We start with a nanobody of 122 residues, set against a resolvase/invertase-type recombinase catalytic domain-containing protein from Nocardia. Every structure and every effect on binding here is computed, not measured.

The target sequence: MTRPYMAPRPLGSSLPKAVGYLRLELSGSAWEREELALLELAGQHRYDLVKTLRIGPQVWEPVSRLLIVVRRMGAEAVVTPTLDHVGAPEEVQRVCHLIVGSPGLILPRLNSFGGGR

The starting nanobody, numbered sequentially along the chain rather than by an antibody scheme: QVQLQESGGGLVQAGGSLRLSCAASGSSIRFYSVGWYRQAPGKEREFVATIGSLGRTKYADSVKGRFTISRDNAKNTVYLQMNSLKPEDTAVYYCAVTDGGDPEILSEVEYWGQGTQVTVSS

Predicted complex (target, then binder):
């Protein structure tokens, strides 16, 4: 049975929100399968996966785009297939939790007070 | 919905210095890339410098070594220190934010400021 992309979720979900994150140059043709896997990963950790970003290689500062979306959506976690997609996990951890599918890591938020100074 | 207000422009003699400021309001610019662009009369707007959310910088070749971009997230402000100014630096300077896209692609700009005039006399 093949499921399509994420189903719509009801307004006012009680679960904390997560944002999915994929670098398309790393995913290649597997991006759809990886996006589905991020939905499953968020669910396993009891997060409401509200959006998945698929970032192309032309983006100059991918972490900037990710963190803007995290803030706009009010997300408390990022889910991603591997650390290679993120590159600099500490920058995400300054803002929220980072949940990695392989090798199955949870990198907790470092500080409640993010960087910027 | 970020509003940008430039200041610090003016008239300066060649070889002089100016510091431009870009104060942001409405929302924090902490996660944005912030850049400076300029438009001389009769020319297209061109990239000058940008600073990313993590401090990475990029400069146009024509200003490298003379201009320095910096940010102060606590003040929600970005600065452009312009040294060794030349008459060809004369332009309206615009502050702009992007969400991590290519700073040299003007359509990637999310918000523009109003602009400040810089005039360098010989």

The nanobody sits on a target loop carrying W60 and E61, and on the helices beside it. Its CDR2 gathers around that loop, while CDR1 lays F31 and Y32 against the target helix bearing L67 and I68. CDR3 reaches the loop's backbone and pairs acidic side chains with target R65 and R72. This design is our first reference, the best so far, on which each mutant is built and against which it is judged.

We begin with T to D at position 50, in CDR2, which the calculation strongly disfavors. The threonine packs against target W60, whereas the mutant has no reliable pose. A charged carboxylate is probably a poor neighbor for that aromatic ring.

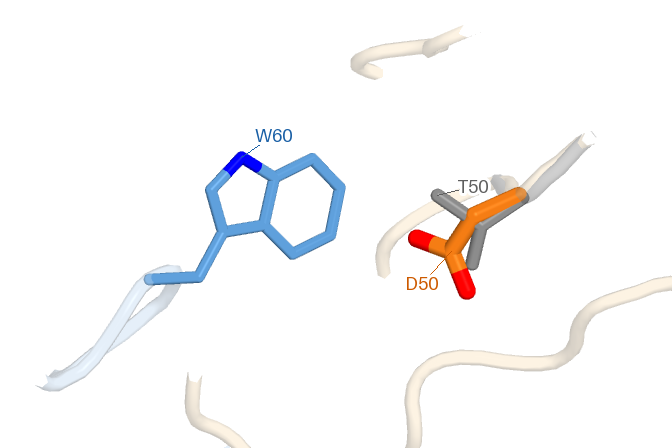
T to D at position 50 beside target W60, overlaid on the reference pose, with the old side chain gray, the new one orange and target residues blue. The close-ups each come from a single predicted structure, whose polar contacts are dashed; the description keeps to bonds found in a majority of the models.

With L to Y at position 54, also in CDR2, predicted affinity is far lower. The leucine rests on target E91 and makes a backbone hydrogen bond to E61. The model cannot place the mutant with confidence, perhaps because the ring needs too much room.

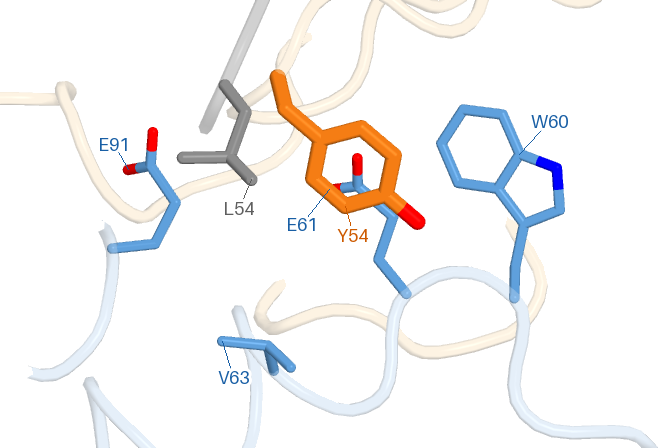
L to Y at position 54, with target W60, E61, V63 and E91.

Next, F to Y at position 31 makes the modelled interaction weaker. The phenylalanine lies on target L67, I68, R71 and V95, a largely greasy patch. The mutant's pose is uncertain, but the only chemical difference is a hydroxyl, which may be costly to bury there.

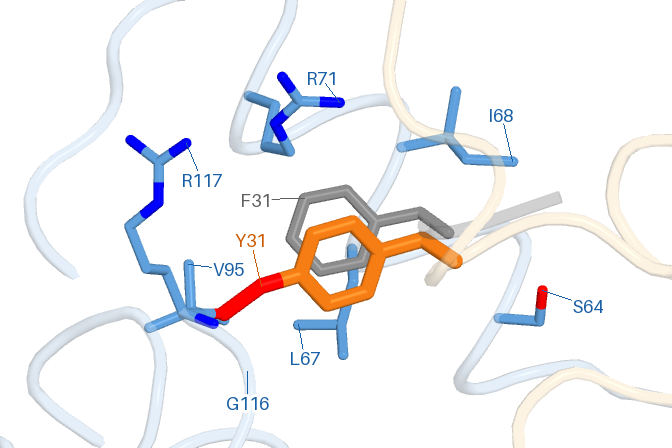
F to Y at position 31, with target residues including L67, I68, R71 and V95.

Now take S to Q at position 53 together with L to S at position 54. This mutant is much more likely to bind, by the model. Both positions keep their backbone hydrogen bonds to target E61. The longer Q53 gives up the serine's side-chain bond to E61, instead packing on target S64 and hydrogen bonding to E91, while S54 supplies a hydroxyl to E61. Elsewhere, binder K58 meets W60 and binder S33 loses its bond to E61. Polar side chains plausibly suit these acidic neighbors, though we cannot divide the credit. The pair is carried forward as the reference.

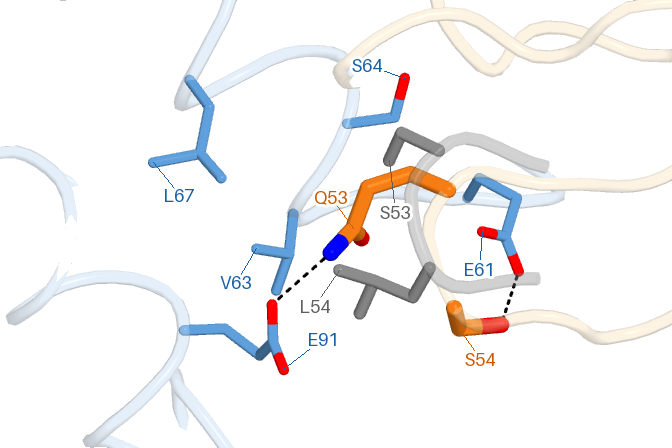
S to Q at position 53 and L to S at position 54, with target E61, V63, S64, L67 and E91.

For F to I at position 31, predicted affinity is higher. The phenylalanine was touching target L67, R71 and V95; the isoleucine sits on L67 and I68, keeping the backbone bond to S64. Binder R30 gains a salt bridge to target E91 and packs on R94, and binder Q53 meets V63, although Y32 loses its hydrogen bond to target R72. A compact hydrophobic side chain may let CDR1 settle more closely. This mutant becomes the reference.

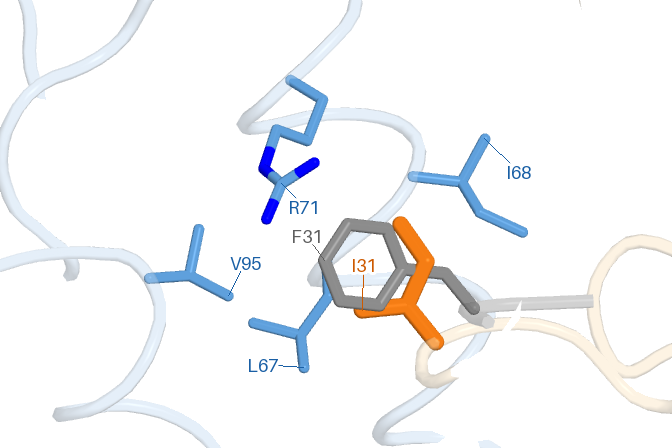
F to I at position 31, with target L67, I68, R71 and V95.

Changing T to I at position 50 leaves the modelled interaction about the same. Both side chains pack on target W60, which suggests that the threonine's hydroxyl is dispensable. The reference keeps T50.

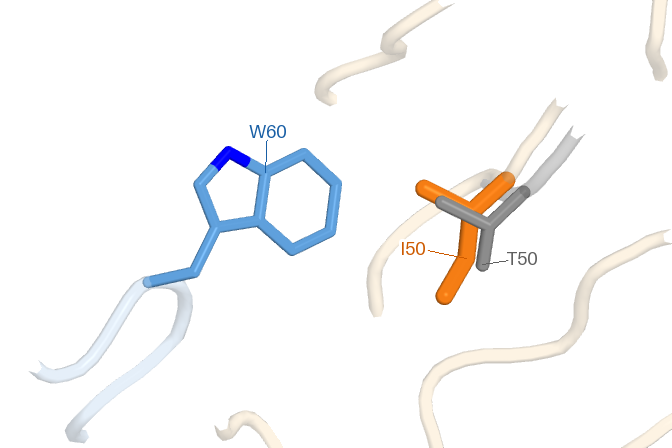
T to I at position 50, with target W60.

Combine S to I at position 33 with D to L at position 99, and the calculation shows no real preference. I33 packs on target W60 and E61, which the serine only grazed. In CDR3, L99 trades the aspartate's salt bridge and backbone bond with target R65 for packing on I68. Binder G100 shifts its backbone bonding from W60 and E61 to R65, and binder E110 loses target R72. New packing may offset lost polar contacts. Neither replacement is kept.

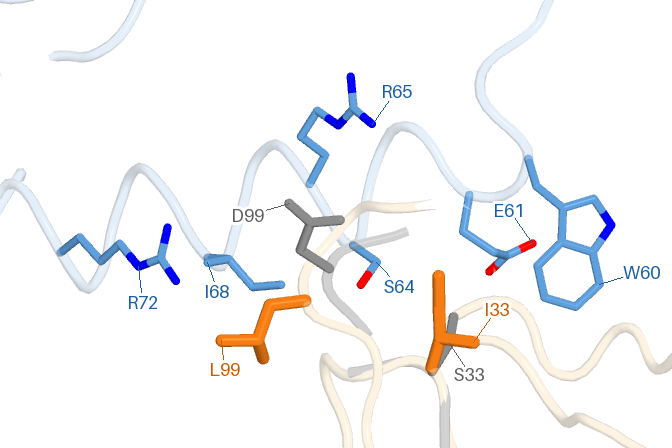
S to I at position 33 and D to L at position 99, with target W60, E61, S64, R65, I68 and R72.

S to P at position 54 makes binding far less likely, by the model. The serine holds target E61 through both backbone and side chain, and the mutant finds no dependable pose. Proline has neither an amide hydrogen nor a hydroxyl to donate, which is a likely cause.

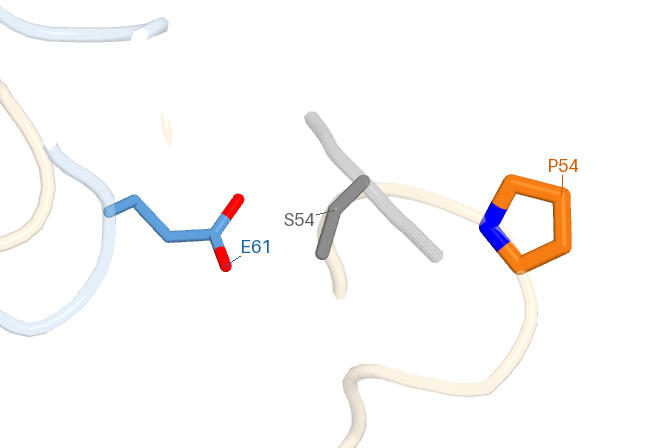
S to P at position 54, overlaid on the reference pose, with target E61.

In CDR1, Y to L at position 32 sharply weakens the modelled interaction. Leucine still packs on target I68, as the tyrosine does, but binder I31 loses its own contact with I68, and the salt bridge from binder E110 to target R72 disappears. The broad ring may help hold its surroundings in place.

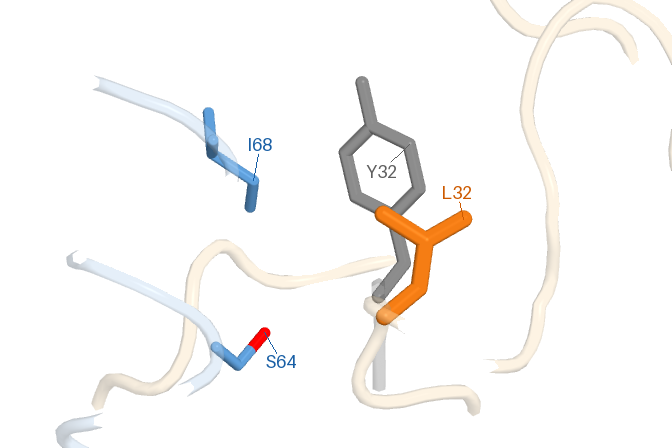
Y to L at position 32, with target S64 and I68.

Over in CDR3, E to Y at position 108 leaves predicted affinity essentially unchanged. The glutamate's salt bridge to target R65 goes, and the tyrosine finds no lasting partner. Binder R30 also loses its bridge to E91, and binder D99 a backbone bond to R65. These contacts seem to contribute little, and the reference stands.

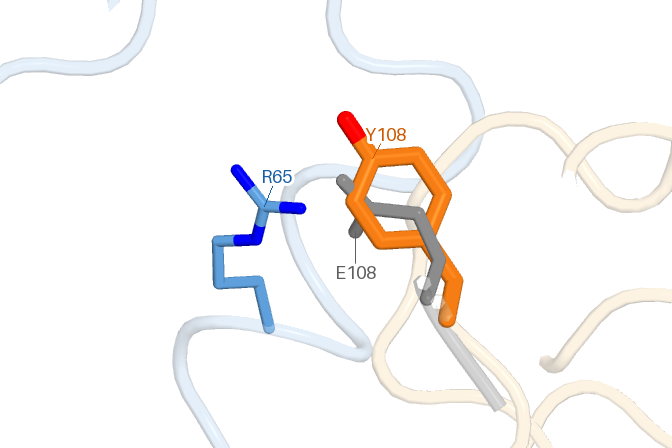
E to Y at position 108, with target R65.

The next mutant, R to M at position 30 with R to P at position 56, is heavily disfavored by the calculation. M30 makes no stable contact where the arginine met target E91 and R94. P56 packs on target W60 and E61 but lacks the arginine's hydrogen bond to the W60 backbone, and binder Q53 leaves V63. Proline may also distort CDR2, though this mutant alone cannot assign the blame.

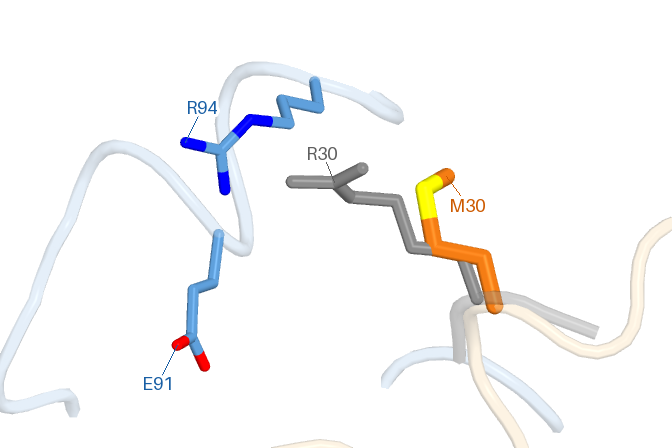
R to M at position 30, with target E91 and R94.

When we pair G to D at position 52 with T to I at position 98, predicted affinity is much lower. G52 only brushes target W60 and E61, and T98 only brushes S64 and I68. No trustworthy pose emerges. An aspartate might crowd the loop and repel E61, but either replacement could be responsible.

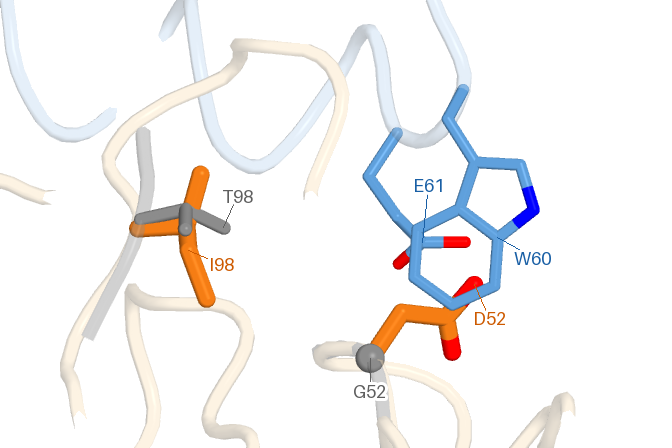
G to D at position 52 and T to I at position 98, overlaid on the reference pose, with target W60 and E61.

With S to P at position 33, the modelled interaction gets stronger. Where the serine hardly reached the target, the proline ring packs on E61 and S64, although binder D99 loses a backbone bond to R65. Proline probably fills a small gap, and it may stiffen CDR1. We carry this mutant forward as the reference.

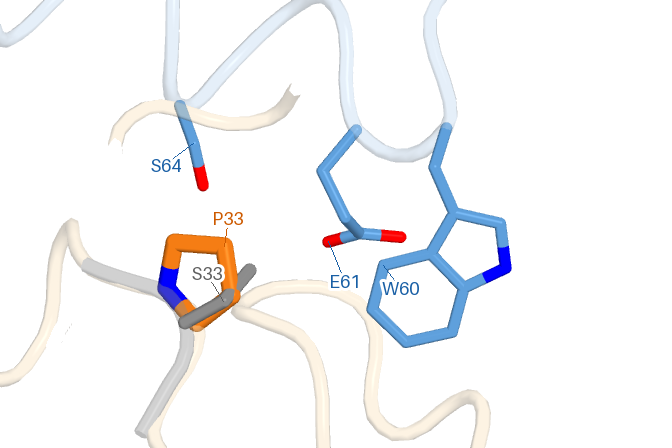
S to P at position 33, with target W60, E61 and S64.

Then come G to W at position 52 and G to N at position 100, a mutant the model finds far less likely to bind. G52 lies just off target W60 and E61, while G100 bonds to both, backbone to backbone. The mutant cannot be placed reliably. Such a close approach may leave no room for a side chain, at one position or both.

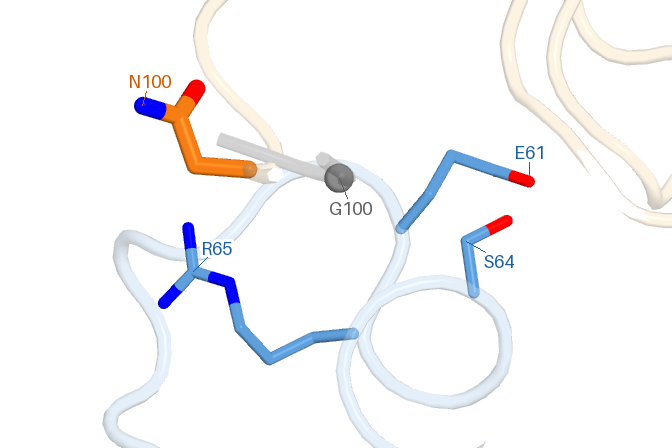
G to N at position 100, overlaid on the reference pose, with target E61, S64 and R65.

For I to Y at position 31, predicted affinity falls steeply. The tyrosine keeps target L67 and R71 and reaches V95, but loses the isoleucine's packing on I68 and backbone bond to S64. Binder R30 leaves target R94, while K58 gains W60. As before, a bulky ring with a polar tip seems to fit this patch poorly.

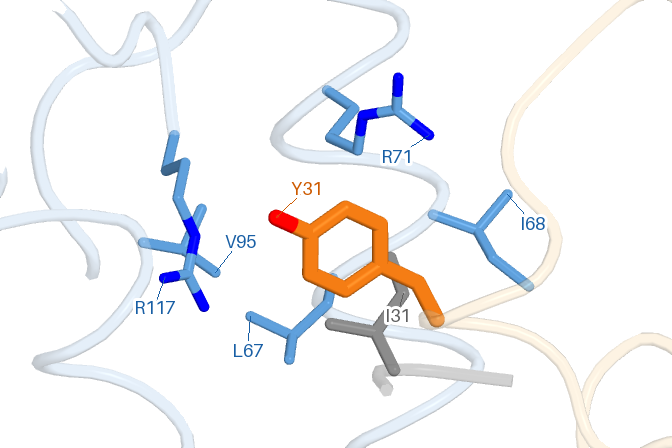
I to Y at position 31, with target L67, I68, R71, V95 and R117.

R to K at position 56 makes little difference to the calculation. Lysine preserves the packing on target W60 and the hydrogen bond to its backbone, and adds a salt bridge to E61, while binder D99 loses a backbone bond to R65. Either long, basic side chain appears to serve, and R56 stays.

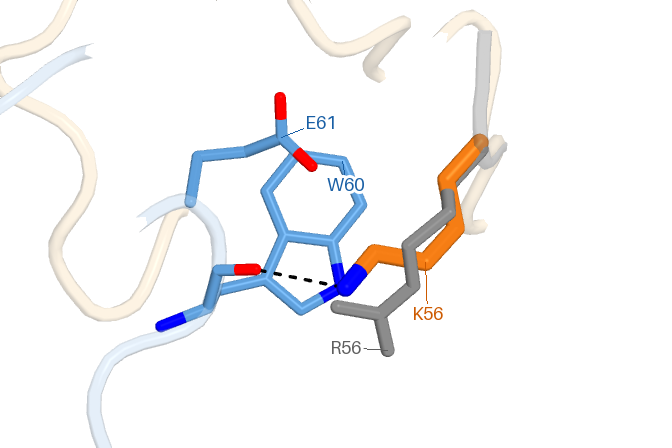
R to K at position 56, with target W60 and E61.

Try S to D at position 28 alongside R to K at position 56, and binding is about as likely as for the reference, by the model. Like the serine, D28 only skims target R71, so its charge seems to go unused. K56 behaves as before, and binder R30 loses its bridge to E91. Neither replacement is retained.

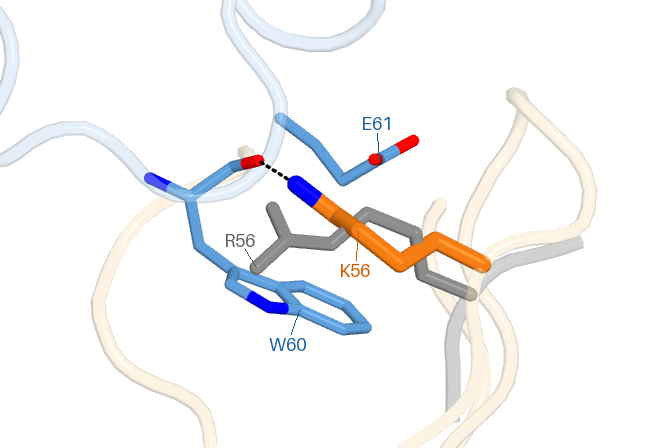
R to K at position 56 in the double mutant, with target W60 and E61.

Putting I to Y at position 31 with Q to S at position 53 makes the modelled interaction much weaker. Y31 again gives up target I68 and S64 while reaching V95. S53 hydrogen bonds to S64 but lacks the glutamine's backbone bond to E61. Binder S54 loses its backbone bond too, and R30 leaves E91 and R94, while K58 gains W60. The tyrosine alone was already strongly disfavored, so the serine's share is unclear.

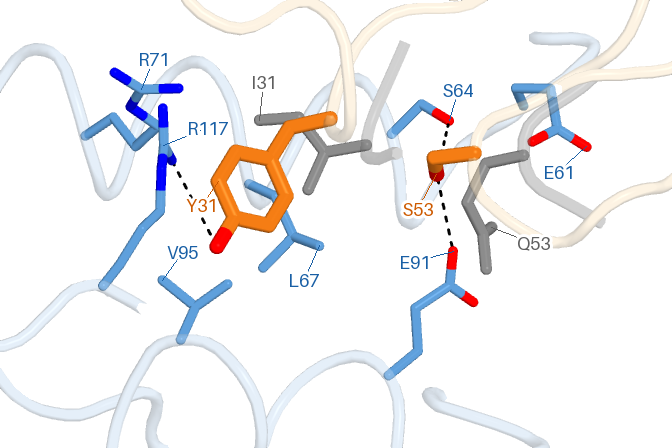
I to Y at position 31 and Q to S at position 53, with target residues including E61, S64, L67, R71 and V95.

With R to I at position 30, predicted affinity holds about level. The arginine's salt bridge to target E91 goes, isoleucine scarcely reaches R94, and binder D99 loses a backbone bond to R65. Removing a positive charge from beside R94 may offset the lost bridge. This hints that P56 was the main trouble in the earlier pair, although methionine was never tried alone. The reference keeps R30.

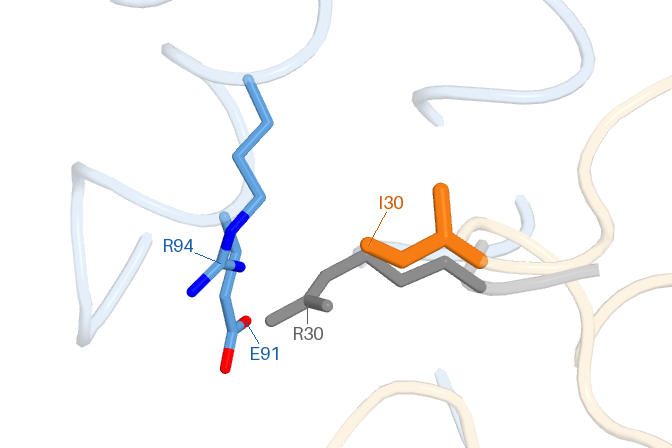
R to I at position 30, with target E91 and R94.

The best design overall carries F to I at position 31, S to P at 33, S to Q at 53 and L to S at 54. The calculation favors it strongly over the start and is confident of its interface.

Its sequence: QVQLQESGGGLVQAGGSLRLSCAASGSSIRIYPVGWYRQAPGKEREFVATIGQSGRTKYADSVKGRFTISRDNAKNTVYLQMNSLKPEDTAVYYCAVTDGGDPEILSEVEYWGQGTQVTVSS

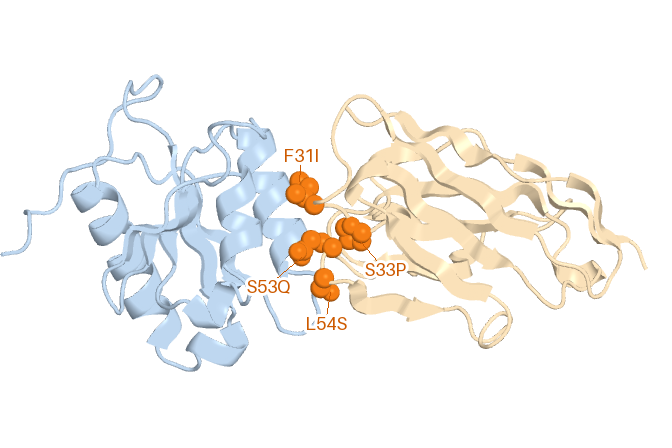
The whole final complex, with the target pale blue, the binder pale orange and the side chains that differ from the start as orange spheres.

So what does this target want? Along its L67 and I68 helix, the predictions favor a compact hydrophobic isoleucine at binder position 31, the tyrosine ring at 32, and a proline at 33 against target E61 and S64. At target E61 they favor hydrogen-bond donors, supplied by Q53 and S54 together. Around target W60 they favor an uncharged threonine or isoleucine at 50 and a long, basic side chain at 56. The glycines at 52 and 100 are safest left alone, though they were changed only in pairs. The salt bridges from binder positions 30 and 108 look optional. The predictions argue against aspartate at 50, tyrosine at 31 or 54, leucine at 32, and proline at 54 and probably at 56.